Biochemist: The target is nucleoid-associated protein H0X62_14225 from Bacteroidota, possibly one domain of it.

Target sequence: MFGDMMGKLQEMKQKMEEIKKRLETITVEAEAGDGAITVTANGNKKIVNVNINEEIAKGDKEELEDLLLVAINRALEKAEKVNEAEMQGAASGFLPPEMGG

Starting nanobody, numbered sequentially: QVQLQESGGGLVQAGGSLRLSCAASGRTSSLVAMGWFRQAPGKEREFVAAVALNSGSTYYADSVKGRFTISRDNAKNTVFLQMNSLKPEDTAVYYCAGHSGAGAPDEPSSYSYWGKGTQVTVSS

The two are predicted to dock like this:
Amino acid sequence: MFGDMMGKLQEMKQKMEEIKKRLETITVEAEAGDGAITVTANGNKKIVNVNINEEIAKGDKEELEDLLLVAINRALEKAEKVNEAEMQGAASGFLPPEMGG
Amino acid sequence: QVQLQESGGGLVQAGGSLRLSCAASGRTSSLVAMGWFRQAPGKEREFVAAVALNSGSTYYADSVKGRFTISRDNAKNTVFLQMNSLKPEDTAVYYCAGHSGAGAPDEPSSYSYWGKGTQVTVSS
């Protein structure tokens, strides 16, 4: 009984590590200003790319800062949703199906 | 905007090893991941491995786990696929792919840039 629980905990740890590896390679993208700024985040909620179009880069500094803030927060929101979905799917896989009893 | 060039394919006996390389050039700063896919005659292109260029984190198809290793160089513009314990079933054209924007590592539609492919043939 104790050995069964330790084996399942180790399996869970390994699966969570694999999910984090997968999340590092899943990406989400958000934009602001009709594509003037595009931000890419990964499923572990890290920003991995920022693209700023030339026109906005040469324009008003405050407009650039405002659009960047919007795009970053939108990207992080999408990353959180993907992270939650992957984590919820993994947790379901480790628990016995309640309806299967 | 990004060009990908594979190298390192060839003929090898079962149990042997090969190392593939893929060099990216052009506007490579937009790439967030690179990966390898393969296609055998009459089959659909299938995912092999991917690496996140920022962190080096890797993801593999179940069929190659433990036998293949994807890696990247320090400049993040070349990726490698070390293929060990090769089987005749690994025979395919291997394609390097580059991913920008949104997507998942095992979805071909997530990749905007593709190399021309390199043939790997594993004989028994």
């Amino acid at each position: 009984m104790f050995g069964d629980m330790m084996g399942k905990l180790q399996e869970m740890k390994q699966k969570m590590e694999e999910i984090k590896k997968r999340l590092e390679t899943i990406t989400v993208e958000a934009e602001a200003g009709d594509g003037a700024i595009t931000v890419t985040a990964n499923g572990n909620k890290k920003i991995v790319n920022v693209n700023i179009n030339e026109e906005i880069a040469k324009g008003d500094k405050e407009e650039l800062e405002d659009l960047l803030l919007v795009a970053i927060n939108r990207a992080l929101e999408k990353a959180e949703k993907v992270n939650e979905a992957e984590m919820q799917g993994a947790a379901s896989g480790f628990l016995p199906p309640e309806m299967g009893g | 905007q990004v060009q990908l060039q594979e190298s390192g394919g060839g003929l090898v006996q079962a149990g042997g090893s090969l190392r593939l390389s893929c060099a990216a050039s052009g506007r490579t700063s937009s790439l967030v991941a690179m990966g390898w896919f393969r296609q055998a005659p009459g089959k659909e292109r299938e995912f092999v491995a991917a690496v996140a260029l920022n962190s080096g984190s890797t993801y593999y198809a179940d069929s190659v786990k433990g036998r293949f290793t994807i890696s990247r160089d320090n400049a993040k513009n070349t990726v490698f696929l070390q293929m060990n314990s090769l089987k005749p079933e690994d025979t395919a054209v291997y394609y390097c792919a580059g991913h920008s924007g949104a997507g998942a590592p095992d979805e071909p539609s997530s990749y905007s840039y593709w190399g021309k492919g390199t043939q790997v043939t594993v004989s028994s």

Structural biologist: None of these binders has been made or tested, so all structures and binding effects are predictions.

Biochemist: The first trial combines H99E and P105L in the binder's CDR3. H99 hydrogen-bonds to target T27, and P105 rests against target T25 and I26. What happens?

Structural biologist: It scores far below the start, with no reliable binding pose. Losing the histidine or the proline's rigidity could be responsible. The start remains the working design.

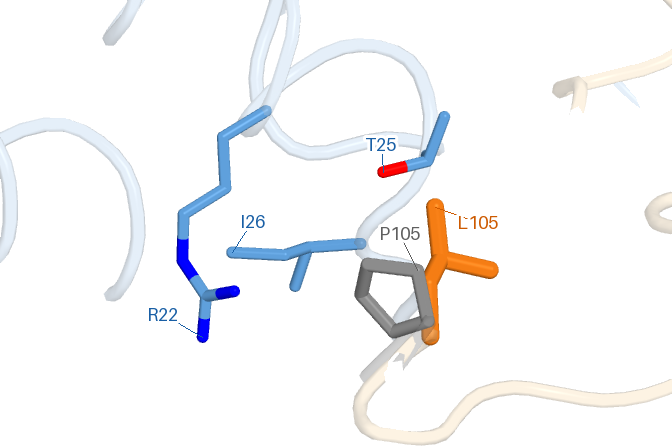
P105L overlaid on the earlier pose with target R22, T25 and I26, showing the old side chain gray, the new one orange and the target blue. Here and below, any dashes link polar atoms that lie close in one sampled model; the discussion ignores those that don't recur across predictions.

Biochemist: Next are V32Q and G101Q. In CDR1, V32 contacts target T27 and V48; in CDR3, G101's backbone hydrogen-bonds to that same threonine.

Structural biologist: The predicted effect is strongly negative, and the placement is uncertain. Two long polar side chains may crowd a close fit.

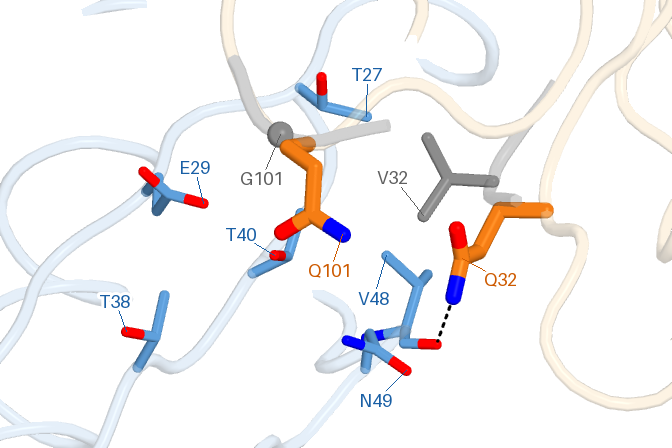
V32Q and G101Q with target T27, E29, T40 and V48.

Biochemist: And V32G with G101D, at those same positions?

Structural biologist: Also a much poorer predicted binder, without a dependable pose. Glycine removes a hydrophobic side chain while aspartate adds bulk and charge, and either might hurt.

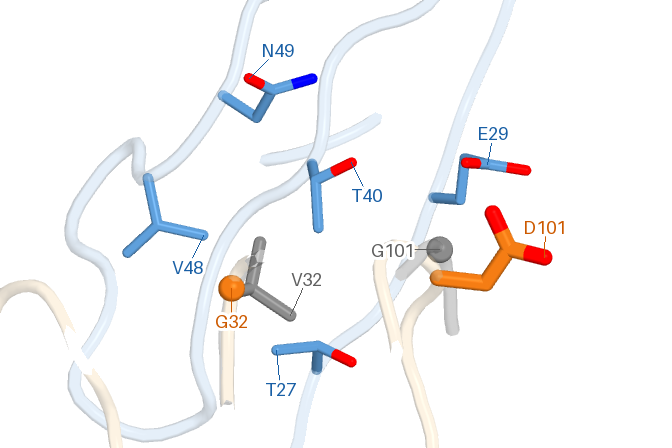
V32G and G101D overlaid on the earlier pose with target T27, E29 and V48.

Biochemist: In CDR2, N54 only grazes target V48. What does N54D do?

Structural biologist: It is predicted to diminish binding. The faint contact persists, so contacts don't explain it. Perhaps negative charge is unwelcome on this glutamate-rich target.

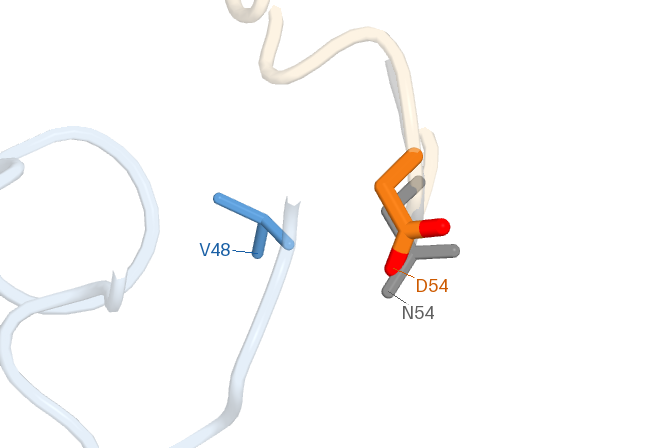
N54D with target V48.

Biochemist: D106 in CDR3 forms a salt bridge with target R22. How about D106E?

Structural biologist: That scores below the working design, although the bridge survives. Aspartate's shorter reach may suit the geometry better.

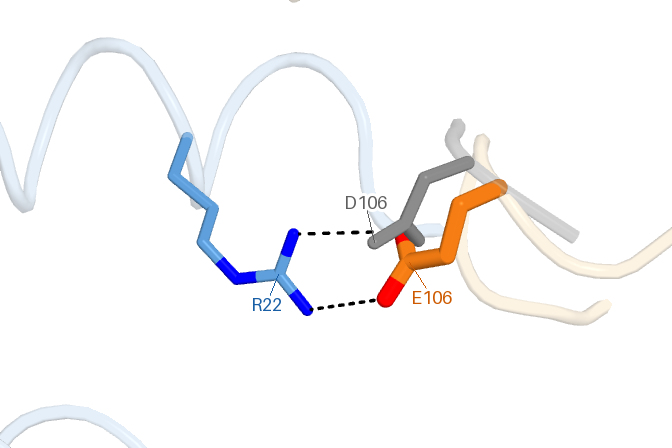
D106E with target R22.

Biochemist: Now S30K and G101R. S30, in CDR1, brushes target N49, and G101 has its backbone bond to target T27.

Structural biologist: The pair is predicted to be very harmful, and no trustworthy pose emerges. Position 101 may lack room for arginine, though the lysine could contribute.

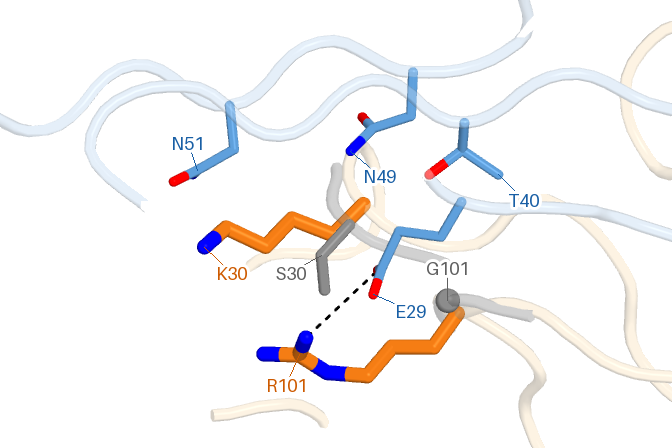
S30K and G101R with target E29, T40 and N49.

Biochemist: What about S29I with S57Y? S29 in CDR1 lightly touches target N49, while S57 in CDR2 lies against target E24.

Structural biologist: They score far below the working design, leaving the binding mode unresolved. Tyrosine may be too large where serine fits, but neither swap is isolated.

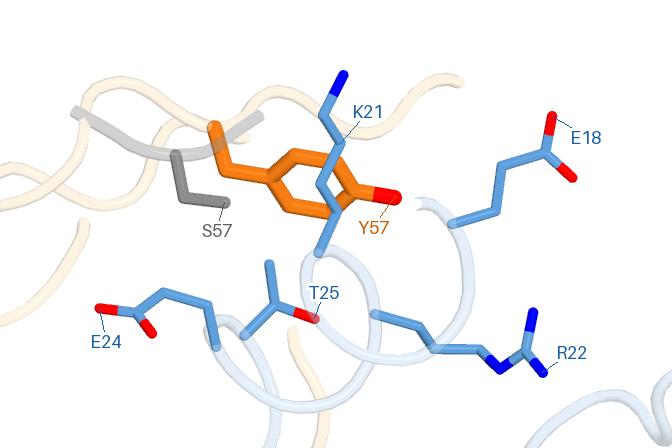
S57Y with target K21, R22, E24 and T25.

Biochemist: Then A102I and G103E in CDR3. A102 contacts target V28, and G103 hydrogen-bonds to target T27, including backbone to backbone.

Structural biologist: The predicted effect is strongly negative, with no clear docking. Backbone pairing with a target strand requires a close approach, which larger side chains could obstruct.

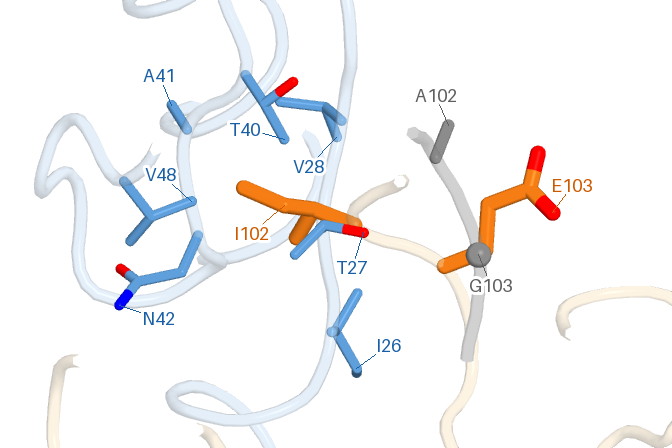
A102I and G103E overlaid on the earlier pose with target I26, T27 and V28.

Biochemist: T58 in CDR2 has only a glancing contact with target K21. How does T58P fare?

Structural biologist: It is predicted to boost binding and joins the working design. The contact stays marginal, so any benefit may come from proline restraining the binder's backbone.

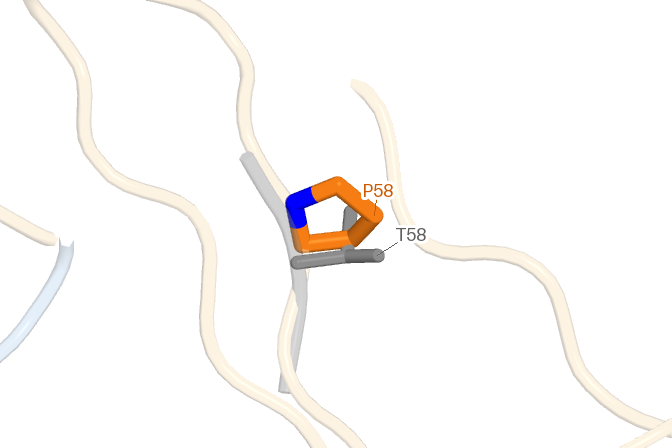
T58P, with no target residue close enough to draw.

Biochemist: Its neighbor Y59 leans on target R22. What about Y59K?

Structural biologist: A far poorer predicted binder, which the prediction cannot place reliably. An aromatic ring offers arginine a broad surface, whereas lysine probably loses that fit and brings a repelling charge.

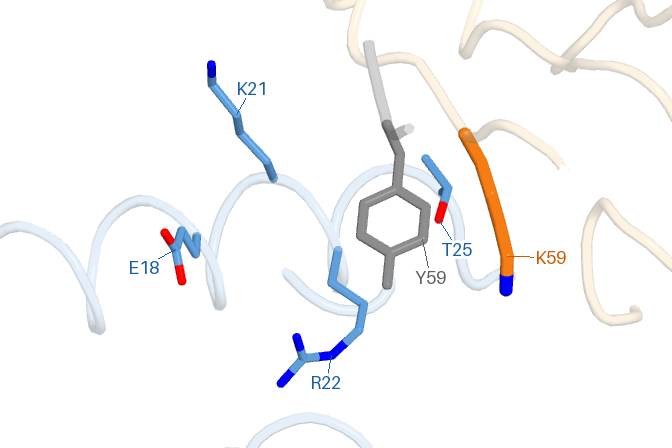
Y59K with target E18, K21, R22 and T25.

Biochemist: Next, V51H and G103H. V51 in CDR2 just reaches target T25, and G103 pairs with target T27.

Structural biologist: These are predicted to diminish binding sharply, and the pose is doubtful. A ring at 103 might block the backbone pairing, though V51H could also disturb the fold.

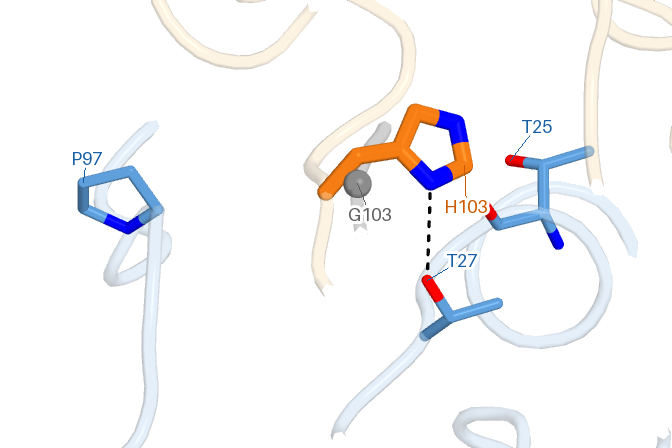
G103H with target T25, T27 and P97.

Biochemist: And G101F with A102D, replacing the residues that meet target T27 and V28?

Structural biologist: That scores far below the working design, with no convincing pose. Likely problems are a bulky ring in a tight turn and a charge beside the target's hydrophobic valine.

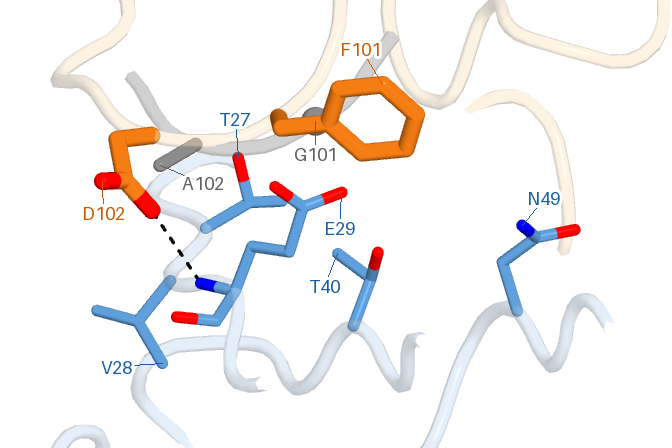
G101F and A102D with target T27, V28 and E29.

Biochemist: Now S30G and S100K. S30 skims target N49, and S100 in CDR3 has no consistent target contact.

Structural biologist: The predicted effect is positive, and both are kept. Their own contacts are unchanged, but binder N54 now settles against target V48, while binder H99 loses its hydrogen bond to target T27. The loops may shift subtly; neither swap can be credited alone.

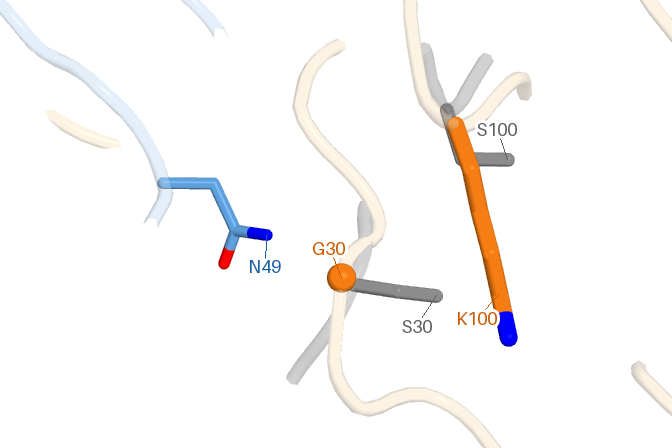
S30G and S100K with target N49.

Biochemist: From there, what do G30Y and S57P do? G30 is faintly in touch with target N49, and S57 sits against target E24.

Structural biologist: They are predicted to be very harmful, and the pose becomes unreliable. Tyrosine might crowd CDR1, or proline might distort CDR2.

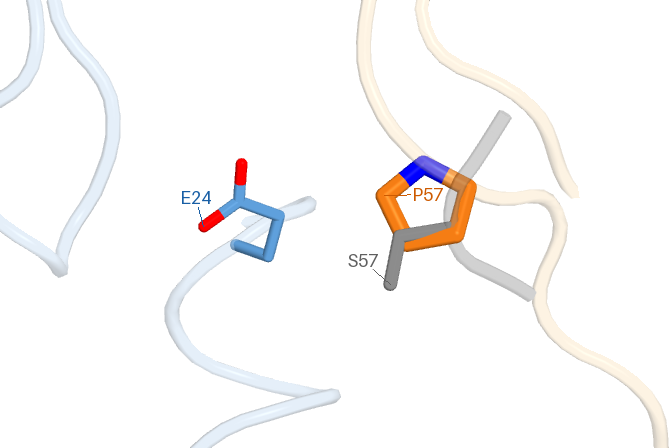
S57P with target E24.

Biochemist: What about G101E alone, at the backbone bond to target T27?

Structural biologist: It scores far below the working design, even though that bond remains. Repulsion from nearby target E29 is possible. But neutral and positive replacements also fare badly in paired swaps, so glycine's small size or flexibility is the broader explanation.

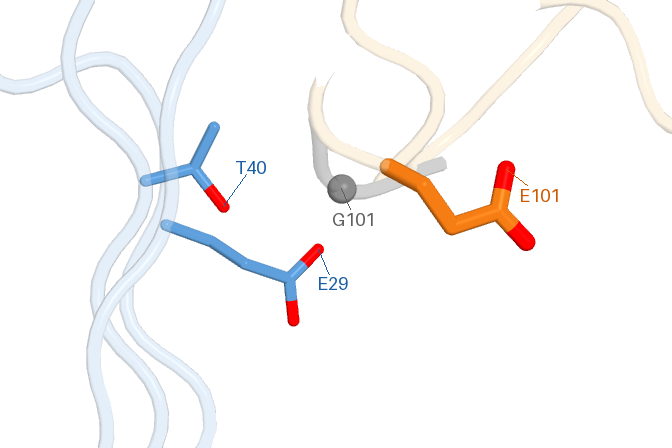
G101E with target E29 and T40.

Biochemist: Next are A52Y in CDR2 and A102Y in CDR3. Those alanines contact target E24 and V28, respectively.

Structural biologist: The result is a much poorer predicted binder with no settled pose. One or both sites probably have room for little more than a methyl group.

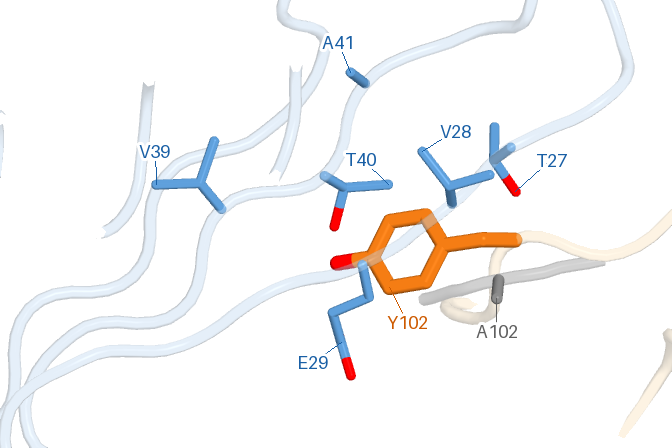
A102Y overlaid on the earlier pose with target T27, V28 and E29.

Biochemist: How about N54R with A104M? N54 now rests on target V48, while A104 in CDR3 grazes target R22 and I26.

Structural biologist: Together they are predicted to be helpful, and both enter the working design. R54 keeps the valine contact, and M104 nestles against target I26. Methionine's flexible hydrophobic chain plausibly fills space that alanine leaves open, though the two contributions aren't separated.

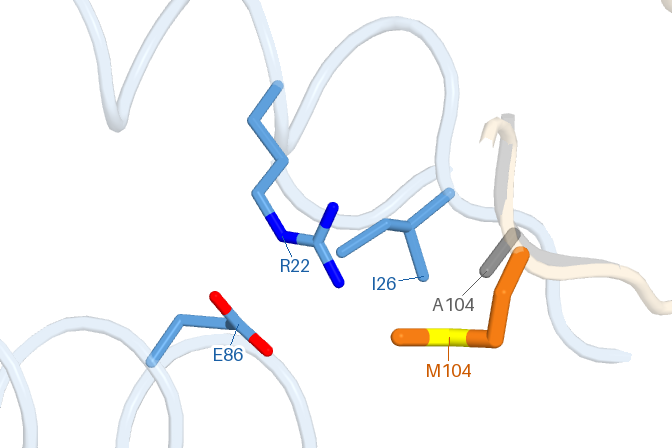
A104M with target R22, I26 and E86.

Biochemist: Then V51K and R54N. V51 now has no stable target contact, and R54 lies against target V48.

Structural biologist: The predicted effect is negative. N54 holds that contact and adds a hydrogen bond to the valine's backbone, while K51 makes no steady contact, so the interface doesn't explain the drop. Lysine may unsettle the binder, or losing arginine may matter.

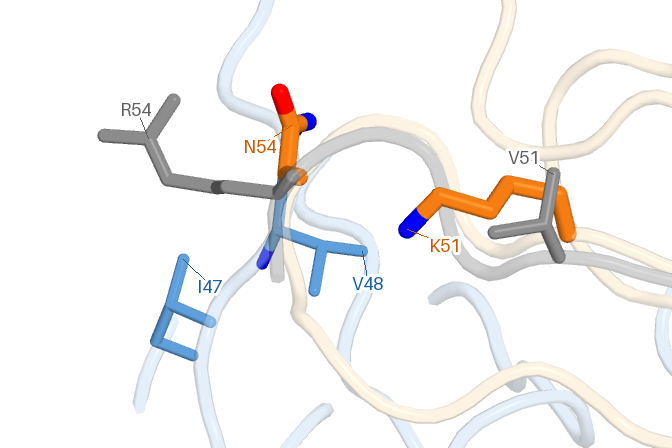
V51K and R54N with target I47 and V48.

Biochemist: And R54I by itself, at that contact with target V48?

Structural biologist: It is predicted to be harmless, scoring about level, so the working design keeps arginine. Isoleucine also contacts the valine, suggesting that nonpolar surface serves here and positive charge is dispensable.

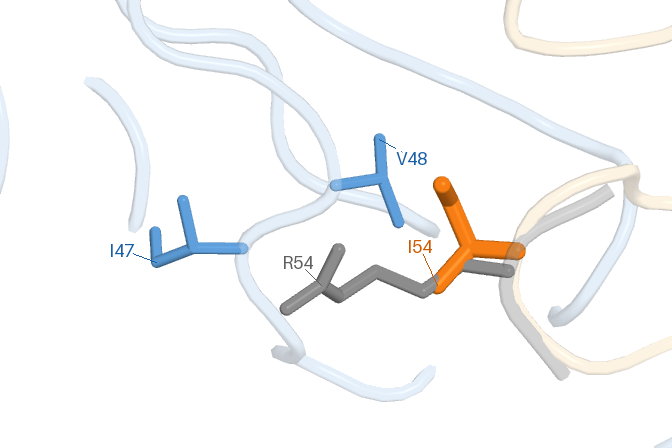
R54I with target I47 and V48.

Biochemist: Which design is best overall?

Structural biologist: The one carrying S30G, N54R, T58P, S100K and A104M. It scores far above the start and has a confidently predicted interface.

Final sequence: QVQLQESGGGLVQAGGSLRLSCAASGRTSGLVAMGWFRQAPGKEREFVAAVALRSGSPYYADSVKGRFTISRDNAKNTVFLQMNSLKPEDTAVYYCAGHKGAGMPDEPSSYSYWGKGTQVTVSS

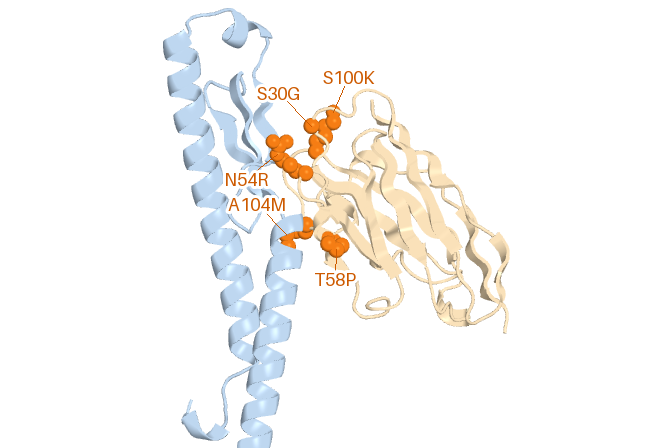
The final complex, with the target pale blue, the binder pale orange and the changed side chains as orange spheres.

Biochemist: So what does this target want from a binder?

Structural biologist: The predictions favor a CDR3 lying close along target T25 through V28. Binder G101 and G103 hydrogen-bond to target T27 through their backbones, and small A102 meets target V28. Binder M104 and P105 supply nonpolar contact with target I26, and V32 does so with target T27 and V48. Arginine or isoleucine at binder 54 also suits that valine.

On the helical side, target R22 favors aromatic Y59 and the short acid D106. Target E24 is met by small binder residues A52, S55 and S57, with S55 providing a hydrogen bond. Binder framework residue K65 forms a salt bridge with target E18.

The predictions argue against glutamate at binder 101 or 106, aspartate at 54 and lysine at 59. Enlarging 52, 57 or 101 through 103 also looks risky, although that evidence comes mostly from paired swaps. The predicted gains come from leaving those close contacts intact and changing their surroundings, as with proline at 58.